A nanobody against the biotin carboxyl carrier protein of acetyl-CoA carboxylase

The surface covered by this binder was a patch of strands and a neighbouring loop, mixing hydrophobic and charged side chains with exposed backbone. It belonged to the biotin carboxyl carrier protein subunit of an Acidobacteriota acetyl-CoA carboxylase, possibly a single domain of it. All structures and binding changes here were computed by a predictive model, and none was measured.

Target sequence: MAVVRAEMAGKVLEVCVAEGDAVGEDQDLVIIESMKMQIPVGSPEEGTVKKVFVAPDQFLNEGDPIVELA

Starting nanobody: QVQLVESGGGLVQAGGSLKVSCAASGRTFSINRMAWFRQAPGKEREFVSGINRVGSTLYADSVKGRFTISRDNTKNTVSLQMDSLKPEDTAVYYCAAQVRRDPGITEPEAYDYWGQGTQVTVSS

The predicted pose of the binder on its target:
Amino acid sequence: MAVVRAEMAGKVLEVCVAEGDAVGEDQDLVIIESMKMQIPVGSPEEGTVKKVFVAPDQFLNEGDPIVELA
Amino acid sequence: QVQLVESGGGLVQAGGSLKVSCAASGRTFSINRMAWFRQAPGKEREFVSGINRVGSTLYADSVKGRFTISRDNTKNTVSLQMDSLKPEDTAVYYCAAQVRRDPGITEPEAYDYWGQGTQVTVSS
């Protein structure tokens, strides 16, 4: 069980996954806007999305939870 | 291959409402996201709203709170409900679909398929 966390501050532009989705390593979980760039946040490992902590337009700080993998 | 057909454009008074729809056909299962763009005379095509396969929505700041994007997966249709319309919303509205994954979700270059456009005219 792992929690994927934001590595930088930014605004959530798109949530790419839902609870129950199977994801692979490097699969996009969210797209954020940071420093005027649209940056995908990929999964560090394969797993199943147990929970999504974020929503579109939400501002994230470094360390904020994005998804929990089971 | 994906084909997109817009409908529902027209003439409306300022403050009024209009709903435009986009019907997708062909290899619709390969669509990663769909979006509405618009182009007013003499301006570049600009992002209006988008929706992806998991239902995540995005809106340009200029339309946030007034426009609502929705998707009917049973009919492969994406709609844009436009409320509180202003003359500056006058434009040709284009439906676009992305098959390739591309993080530039507000950029026209990220979209692979386009409809013919439907004219929306808002009179004062």

Numbering runs sequentially along each chain, with no antibody scheme. At the start, the binder's CDR1 and CDR2 loops lay along target residues Leu13 to Ala18, while CDR3 reached target Leu13, Asp28, Gln38 and Pro40. In the framework, binder Lys64 formed a salt bridge with target Asp57.

Mutant 1. The edits were phenylalanine in place of Pro103 and leucine in place of Gly104, and the predicted hold on the target tightened. In CDR3, proline had rested on target Pro40 alone, whereas the larger aromatic ring also covered Ile31 and Gln38. Position 104 only grazed target Gln38 before and after. The broader packing at 103 was the likelier cause, though the edits were not separated. Both were carried forward.

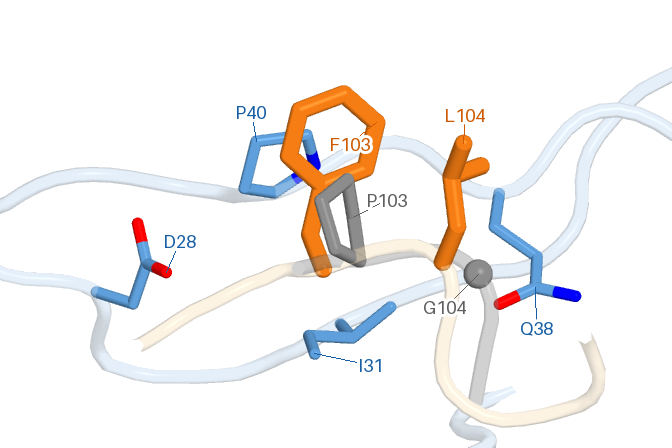
Phenylalanine in place of Pro103 and leucine in place of Gly104, with old side chains gray, new ones orange, and target Asp28, Ile31, Gln38 and Pro40 blue. Dashes in these pictures mark polar contacts in a single prediction; only those that persist from model to model count as bonds in the text.

Mutant 2. With tryptophan in place of Asn52 and glycine in place of Ser56, the model suggested a much worse binder. These small CDR2 residues had both hydrogen-bonded to the backbone of target Val15, and Asn52 also to Glu14. The mutant could not be placed reliably. Tryptophan may have been too bulky, and glycine had no hydroxyl to offer.

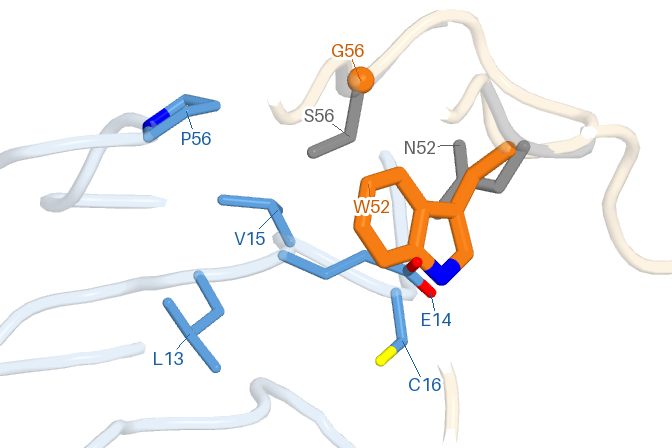
Tryptophan in place of Asn52 and glycine in place of Ser56, overlaid on the earlier pose near target Glu14 and Val15.

Mutant 3. Here threonine in place of Leu58 raised predicted binding. The CDR2 leucine had packed against target Leu13, whereas threonine hydrogen-bonded to that residue's backbone, a use for its hydroxyl that suits an exposed strand. Elsewhere, binder Leu104 settled against target Gln38, Ile105 against Leu13, and Thr106 gained a backbone hydrogen bond with Gln38. Binder Arg33 lost some packing on target Glu14. This became the current lead.

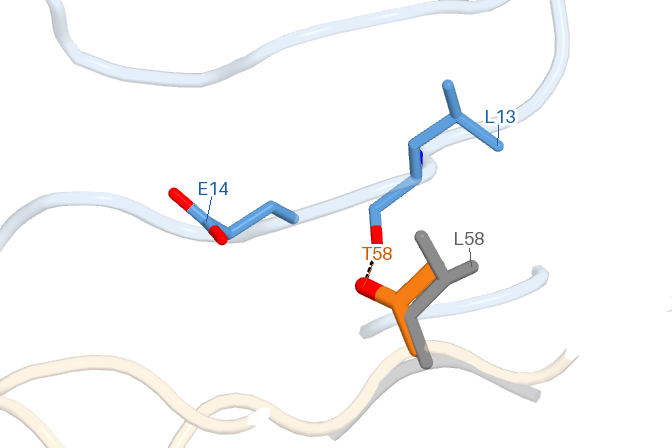
Threonine in place of Leu58, beside target Leu13 and Glu14.

Mutant 4. Compared with the current lead, the binder carrying threonine in place of Leu104 and leucine in place of Ile105 showed a large loss of predicted affinity. Threonine scarcely reached target Gln38, where Leu104 had packed. Leu105 kept isoleucine's contacts with target Leu13, Glu14, Ile31 and Gln38. Binder Thr106 lost its backbone bond with Gln38, and Val54 left target Ala18, suggesting a small shift that either edit could have caused.

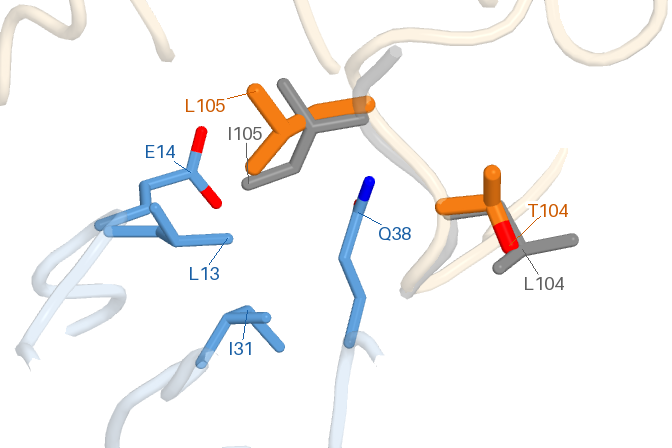
Threonine in place of Leu104 and leucine in place of Ile105, with target Leu13, Glu14, Ile31 and Gln38.

Mutant 5. With histidine in place of Ser56 and glutamate in place of Thr106, binding was expected to be far poorer. Serine had bonded to the backbone of target Val15, and threonine to target Gln38. No dependable complex emerged. Both edits replaced a short hydroxyl side chain with a longer one, which plausibly could not make the same close hydrogen bonds.

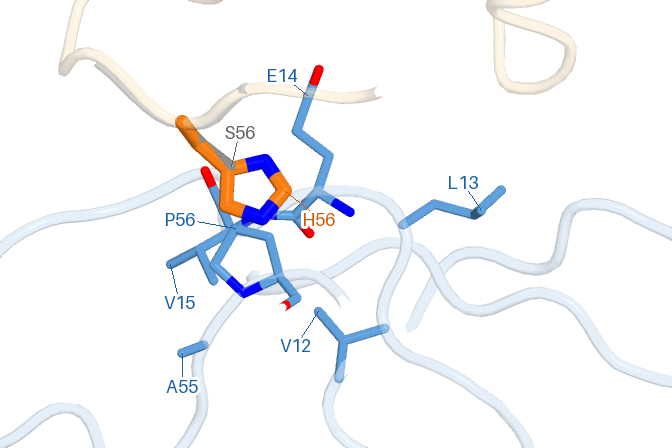
Histidine in place of Ser56, overlaid on the earlier pose near target Leu13, Glu14, Val15 and Pro56.

Mutant 6. The edits were aspartate in place of Arg33 and isoleucine in place of Leu104, and the modelled hold became much looser. Arg33 in CDR1 had formed a salt bridge with target Glu14, and Leu104 had leaned on target Gln38. The mutant's position was uncertain. Setting one acid opposite another was the obvious suspect, although isoleucine's different branching could have contributed.

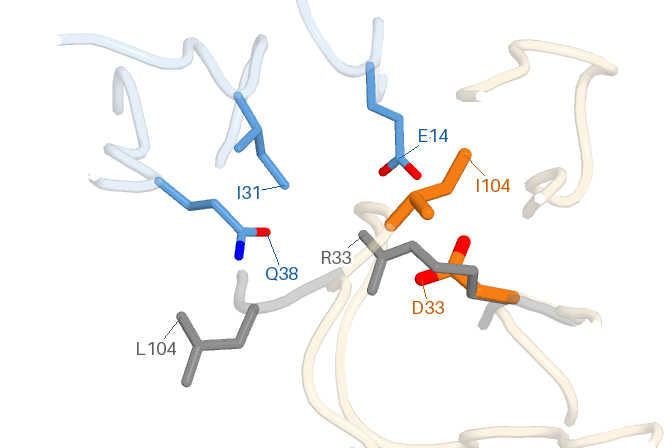
Aspartate in place of Arg33 and isoleucine in place of Leu104, overlaid on the earlier pose with target Glu14, Ile31 and Gln38.

Mutant 7. Leucine in place of Asn32 gave what was predicted to be a far worse binder. This CDR1 asparagine had no consistent contact with the target, yet the model could no longer settle on a binding mode. Contacts did not explain this. Asn32 may have supported the loop that presents its neighbour, Arg33.

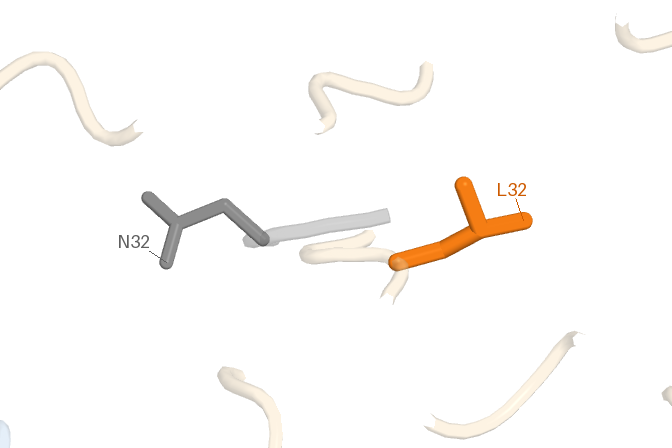
Leucine in place of Asn32, overlaid on the earlier pose, with no target residue near enough to draw.

Mutant 8. Here isoleucine in place of Val54 and phenylalanine in place of Ile105 sharply lowered predicted binding. Val54 had lain on the target loop of Cys16, Val17 and Ala18, while Ile105 had nestled among target Leu13, Glu14 and Ile31. No trustworthy arrangement was found. Both edits kept hydrophobic character but added volume, so one or both sites may have lacked room.

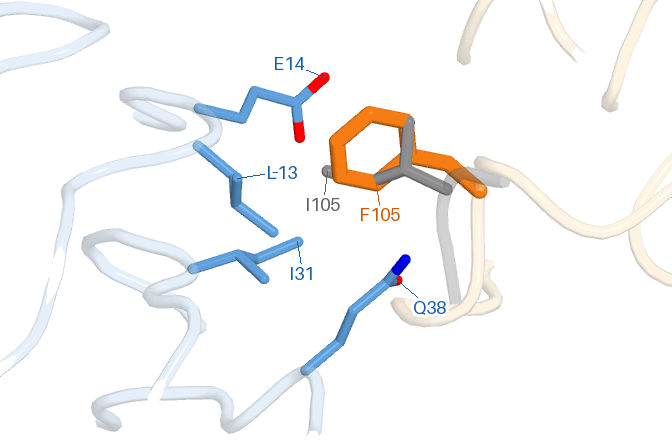
Phenylalanine in place of Ile105, with target Leu13, Glu14, Ile31 and Gln38.

Mutant 9. Relative to the current lead, the binder with lysine in place of Phe103 lost much of its computed affinity. The ring had spread over target Ile31, Gln38 and Pro40, and without it the placement became unreliable. A flexible, charged chain was probably a poor cover for this largely nonpolar patch, even with target Asp28 nearby.

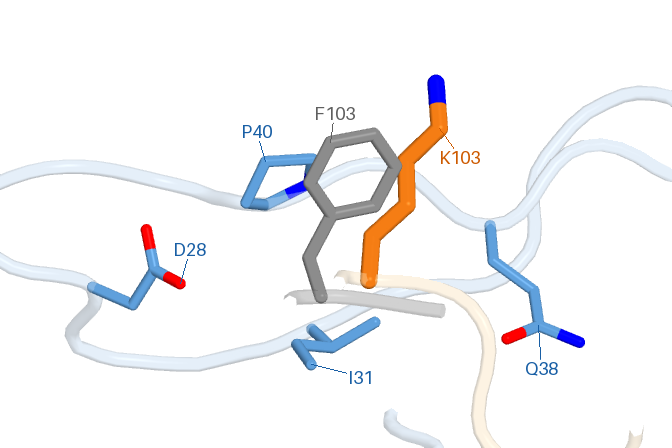
Lysine in place of Phe103, with target Asp28, Ile31, Gln38 and Pro40.

Mutant 10. With phenylalanine in place of Leu104, binding was likely to be much poorer, according to the model. Leucine had packed on target Gln38, but the ring only brushed it, and binder Thr106 lost its backbone bond to the same residue. Shape seemed to matter here, since a bigger hydrophobic group made less contact.

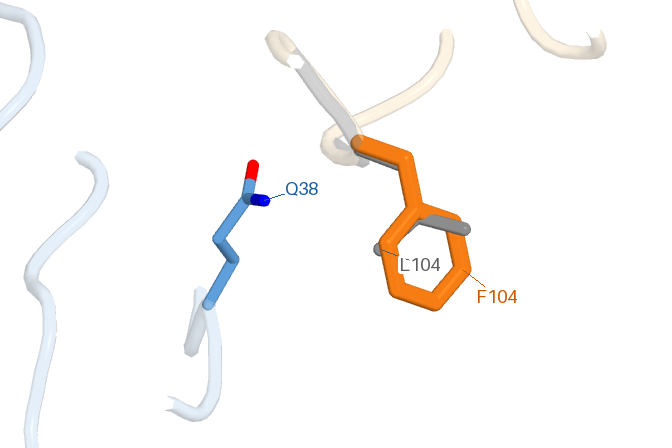
Phenylalanine in place of Leu104, beside target Gln38.

Mutant 11. The edits were arginine in place of Ser56 and methionine in place of Arg101, and the predicted hold weakened greatly. Arg101 in CDR3 had begun in a salt bridge with target Asp28 but by now had no stable contact. The mutant's orientation was unresolved. Losing serine's bond to target Val15 offered an explanation shared with mutants 2 and 5, though each carried a second edit.

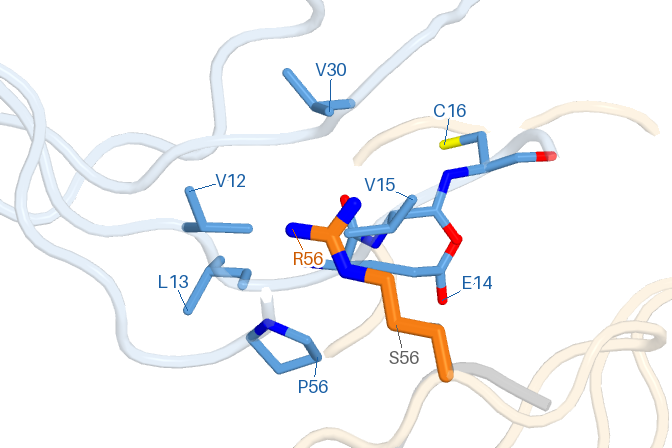
Arginine in place of Ser56, overlaid on the earlier pose near target Leu13, Glu14, Val15 and Cys16.

Mutant 12. Aspartate in place of Asn52, with leucine in place of Ile105, made for a much worse binder in the prediction. No credible pose remained. Aspartate matches asparagine in size but cannot ordinarily donate a hydrogen bond, and it would bring negative charge beside target Glu14. Leucine had preserved the contacts at 105 in mutant 4, but that mutant also fared badly, so it remained a suspect.

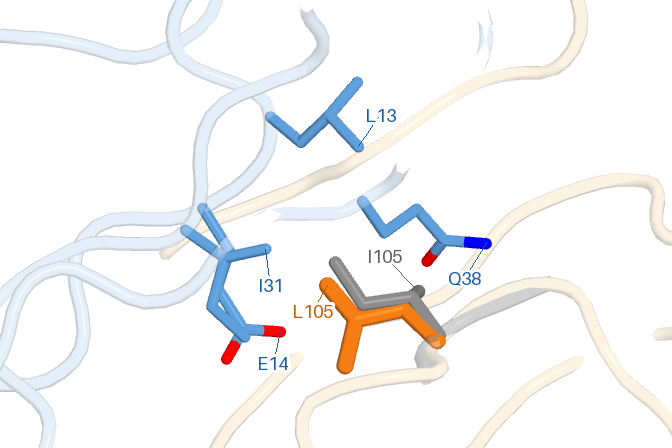
Leucine in place of Ile105, overlaid on the earlier pose with target Leu13, Glu14, Ile31 and Gln38.

Mutant 13. Here lysine in place of Arg101 and isoleucine in place of Phe103 lowered modelled binding a great deal. Neither basic residue engaged the target steadily. Isoleucine still touched target Ile31 and Pro40 but missed Gln38, and binder Thr106 lost its backbone bond there. The smaller side chain may have covered too little, though an effect from 101 could not be excluded.

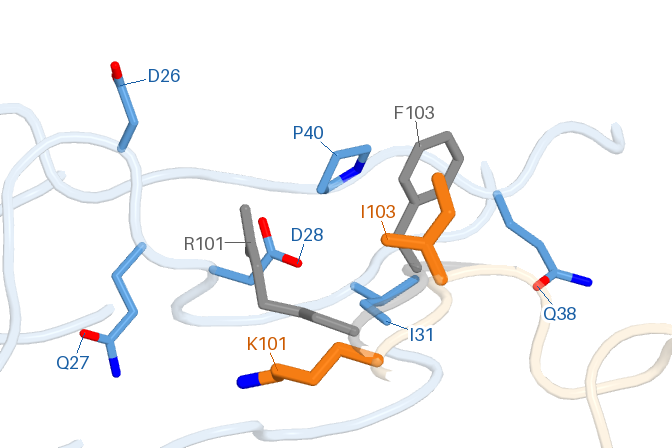
Lysine in place of Arg101 and isoleucine in place of Phe103, with target Asp28, Ile31, Gln38 and Pro40.

Mutant 14. Against the current lead, the binder carrying asparagine in place of Phe103 and leucine in place of Ile105 showed a steep fall in predicted affinity. It could not be docked with confidence. Both original residues had packed on target Ile31, and a small polar amide seemed ill suited to replace the ring, in keeping with mutant 9. Leucine's share was again unknown.

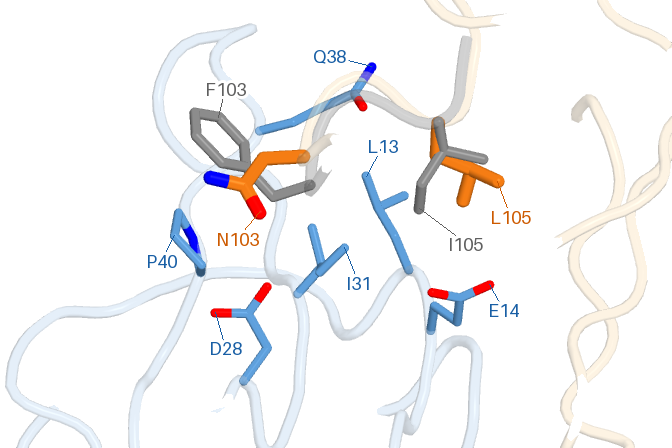
Asparagine in place of Phe103 and leucine in place of Ile105, with target Leu13, Ile31, Gln38 and Pro40.

Mutant 15. With leucine in place of Thr57 and asparagine in place of Asp102, binding was expected to be better. Binder position 57 only skimmed target Leu13 and Pro56 in either form, and 102 made no lasting contact, so the contacts left the gain unexplained. Removing a negative charge near an acidic target might have helped. Both edits entered the current lead.

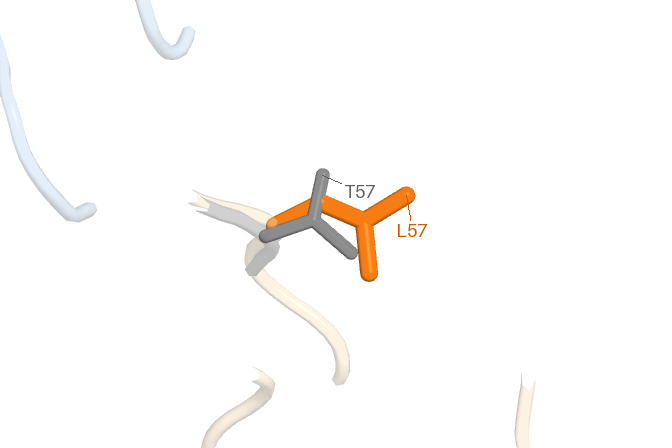
Leucine in place of Thr57, with no target residue near enough to draw.

Mutant 16. The edits were glutamate in place of Arg33 and leucine in place of Asn52, and the computed hold became far looser. Both original residues had bonded to target Glu14, and no well-defined complex formed without them. Glutamate would be expected to repel Glu14, while leucine could not replace asparagine's hydrogen bonds to Glu14 and the Val15 backbone.

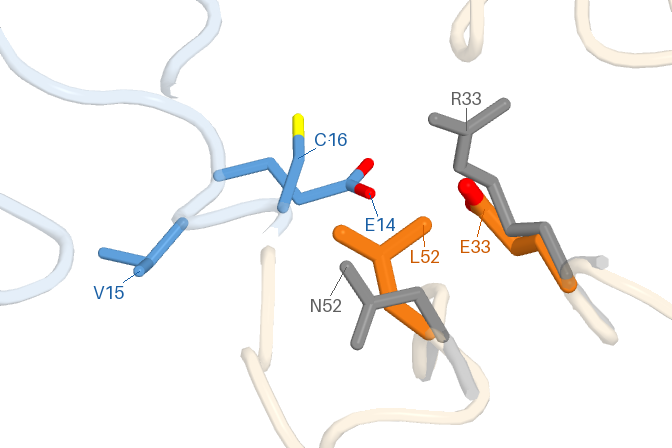
Glutamate in place of Arg33 and leucine in place of Asn52, overlaid on the earlier pose with target Glu14, Val15 and Cys16.

Mutant 17. Valine in place of Ile105, with histidine in place of Glu107, gave a probably better binder by the model's estimate. In the current lead, isoleucine's packing had narrowed to target Glu14. Valine reached Leu13 and Ile31 as well and kept the backbone bond to Gln38, perhaps because it sat more snugly. Position 107 stayed marginal to target Gln38, but shedding another acid may have contributed. Binder Thr58 gained packing on target Leu13, while Thr106 lost packing and its backbone bond with Gln38, so that bond was evidently dispensable. Both edits were kept.

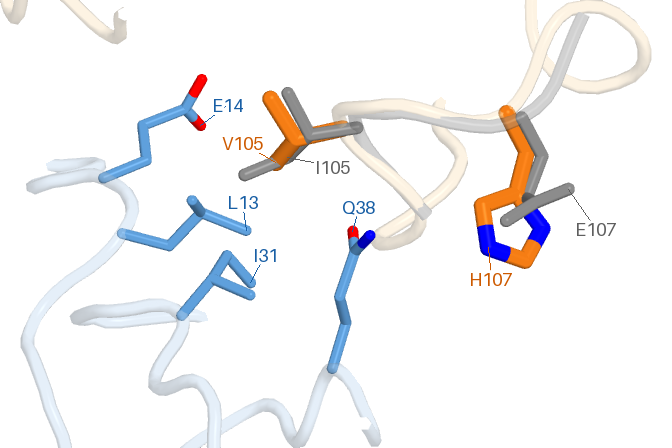
Valine in place of Ile105 and histidine in place of Glu107, with target Leu13, Glu14, Ile31 and Gln38.

Mutant 17 was the best design overall, with a confidently modelled interface and predicted binding far better than the start. It carried Leu57, Thr58, Asn102, Phe103, Leu104, Val105 and His107.

Final sequence: QVQLVESGGGLVQAGGSLKVSCAASGRTFSINRMAWFRQAPGKEREFVSGINRVGSLTYADSVKGRFTISRDNTKNTVSLQMDSLKPEDTAVYYCAAQVRRNFLVTHPEAYDYWGQGTQVTVSS

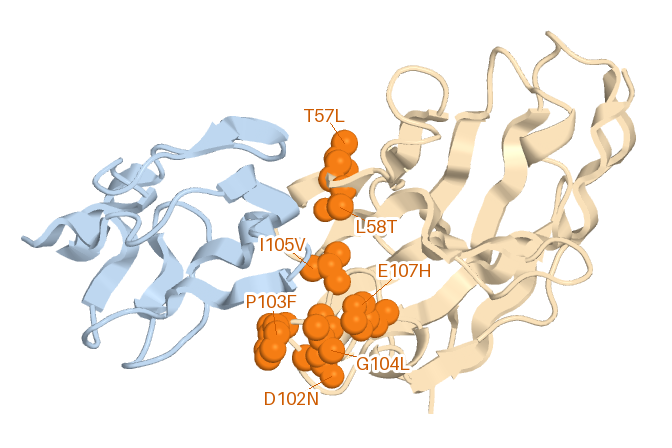
The whole final complex, with the target pale blue, the binder pale orange and side chains that differ from the start as orange spheres.

Along the target strand from Leu13 to Val15, the predictions favored precise polar partners: binder Arg33 opposite Glu14, Asn52 and Ser56 bonding to the Val15 backbone, and Thr58 bonding to that of Leu13. Binder Val54 covered the adjoining target loop, while framework Asp61 and Lys64 paired with target Lys11 and Asp57.

In CDR3, they favored an aromatic ring at 103 over target Gln38 and Pro40, leucine at 104, a compact beta-branched residue at 105 among target Leu13, Glu14 and Ile31, and threonine at 106 bonding to Gln38. They argued against acids facing target Glu14, bulky replacements at 52, 56 or 105, smaller or polar residues at 103, phenylalanine at 104 and leucine at 32. Most of these preferences came from paired edits, so the best-supported individual choices were Asn32, Thr58, Phe103 and Leu104.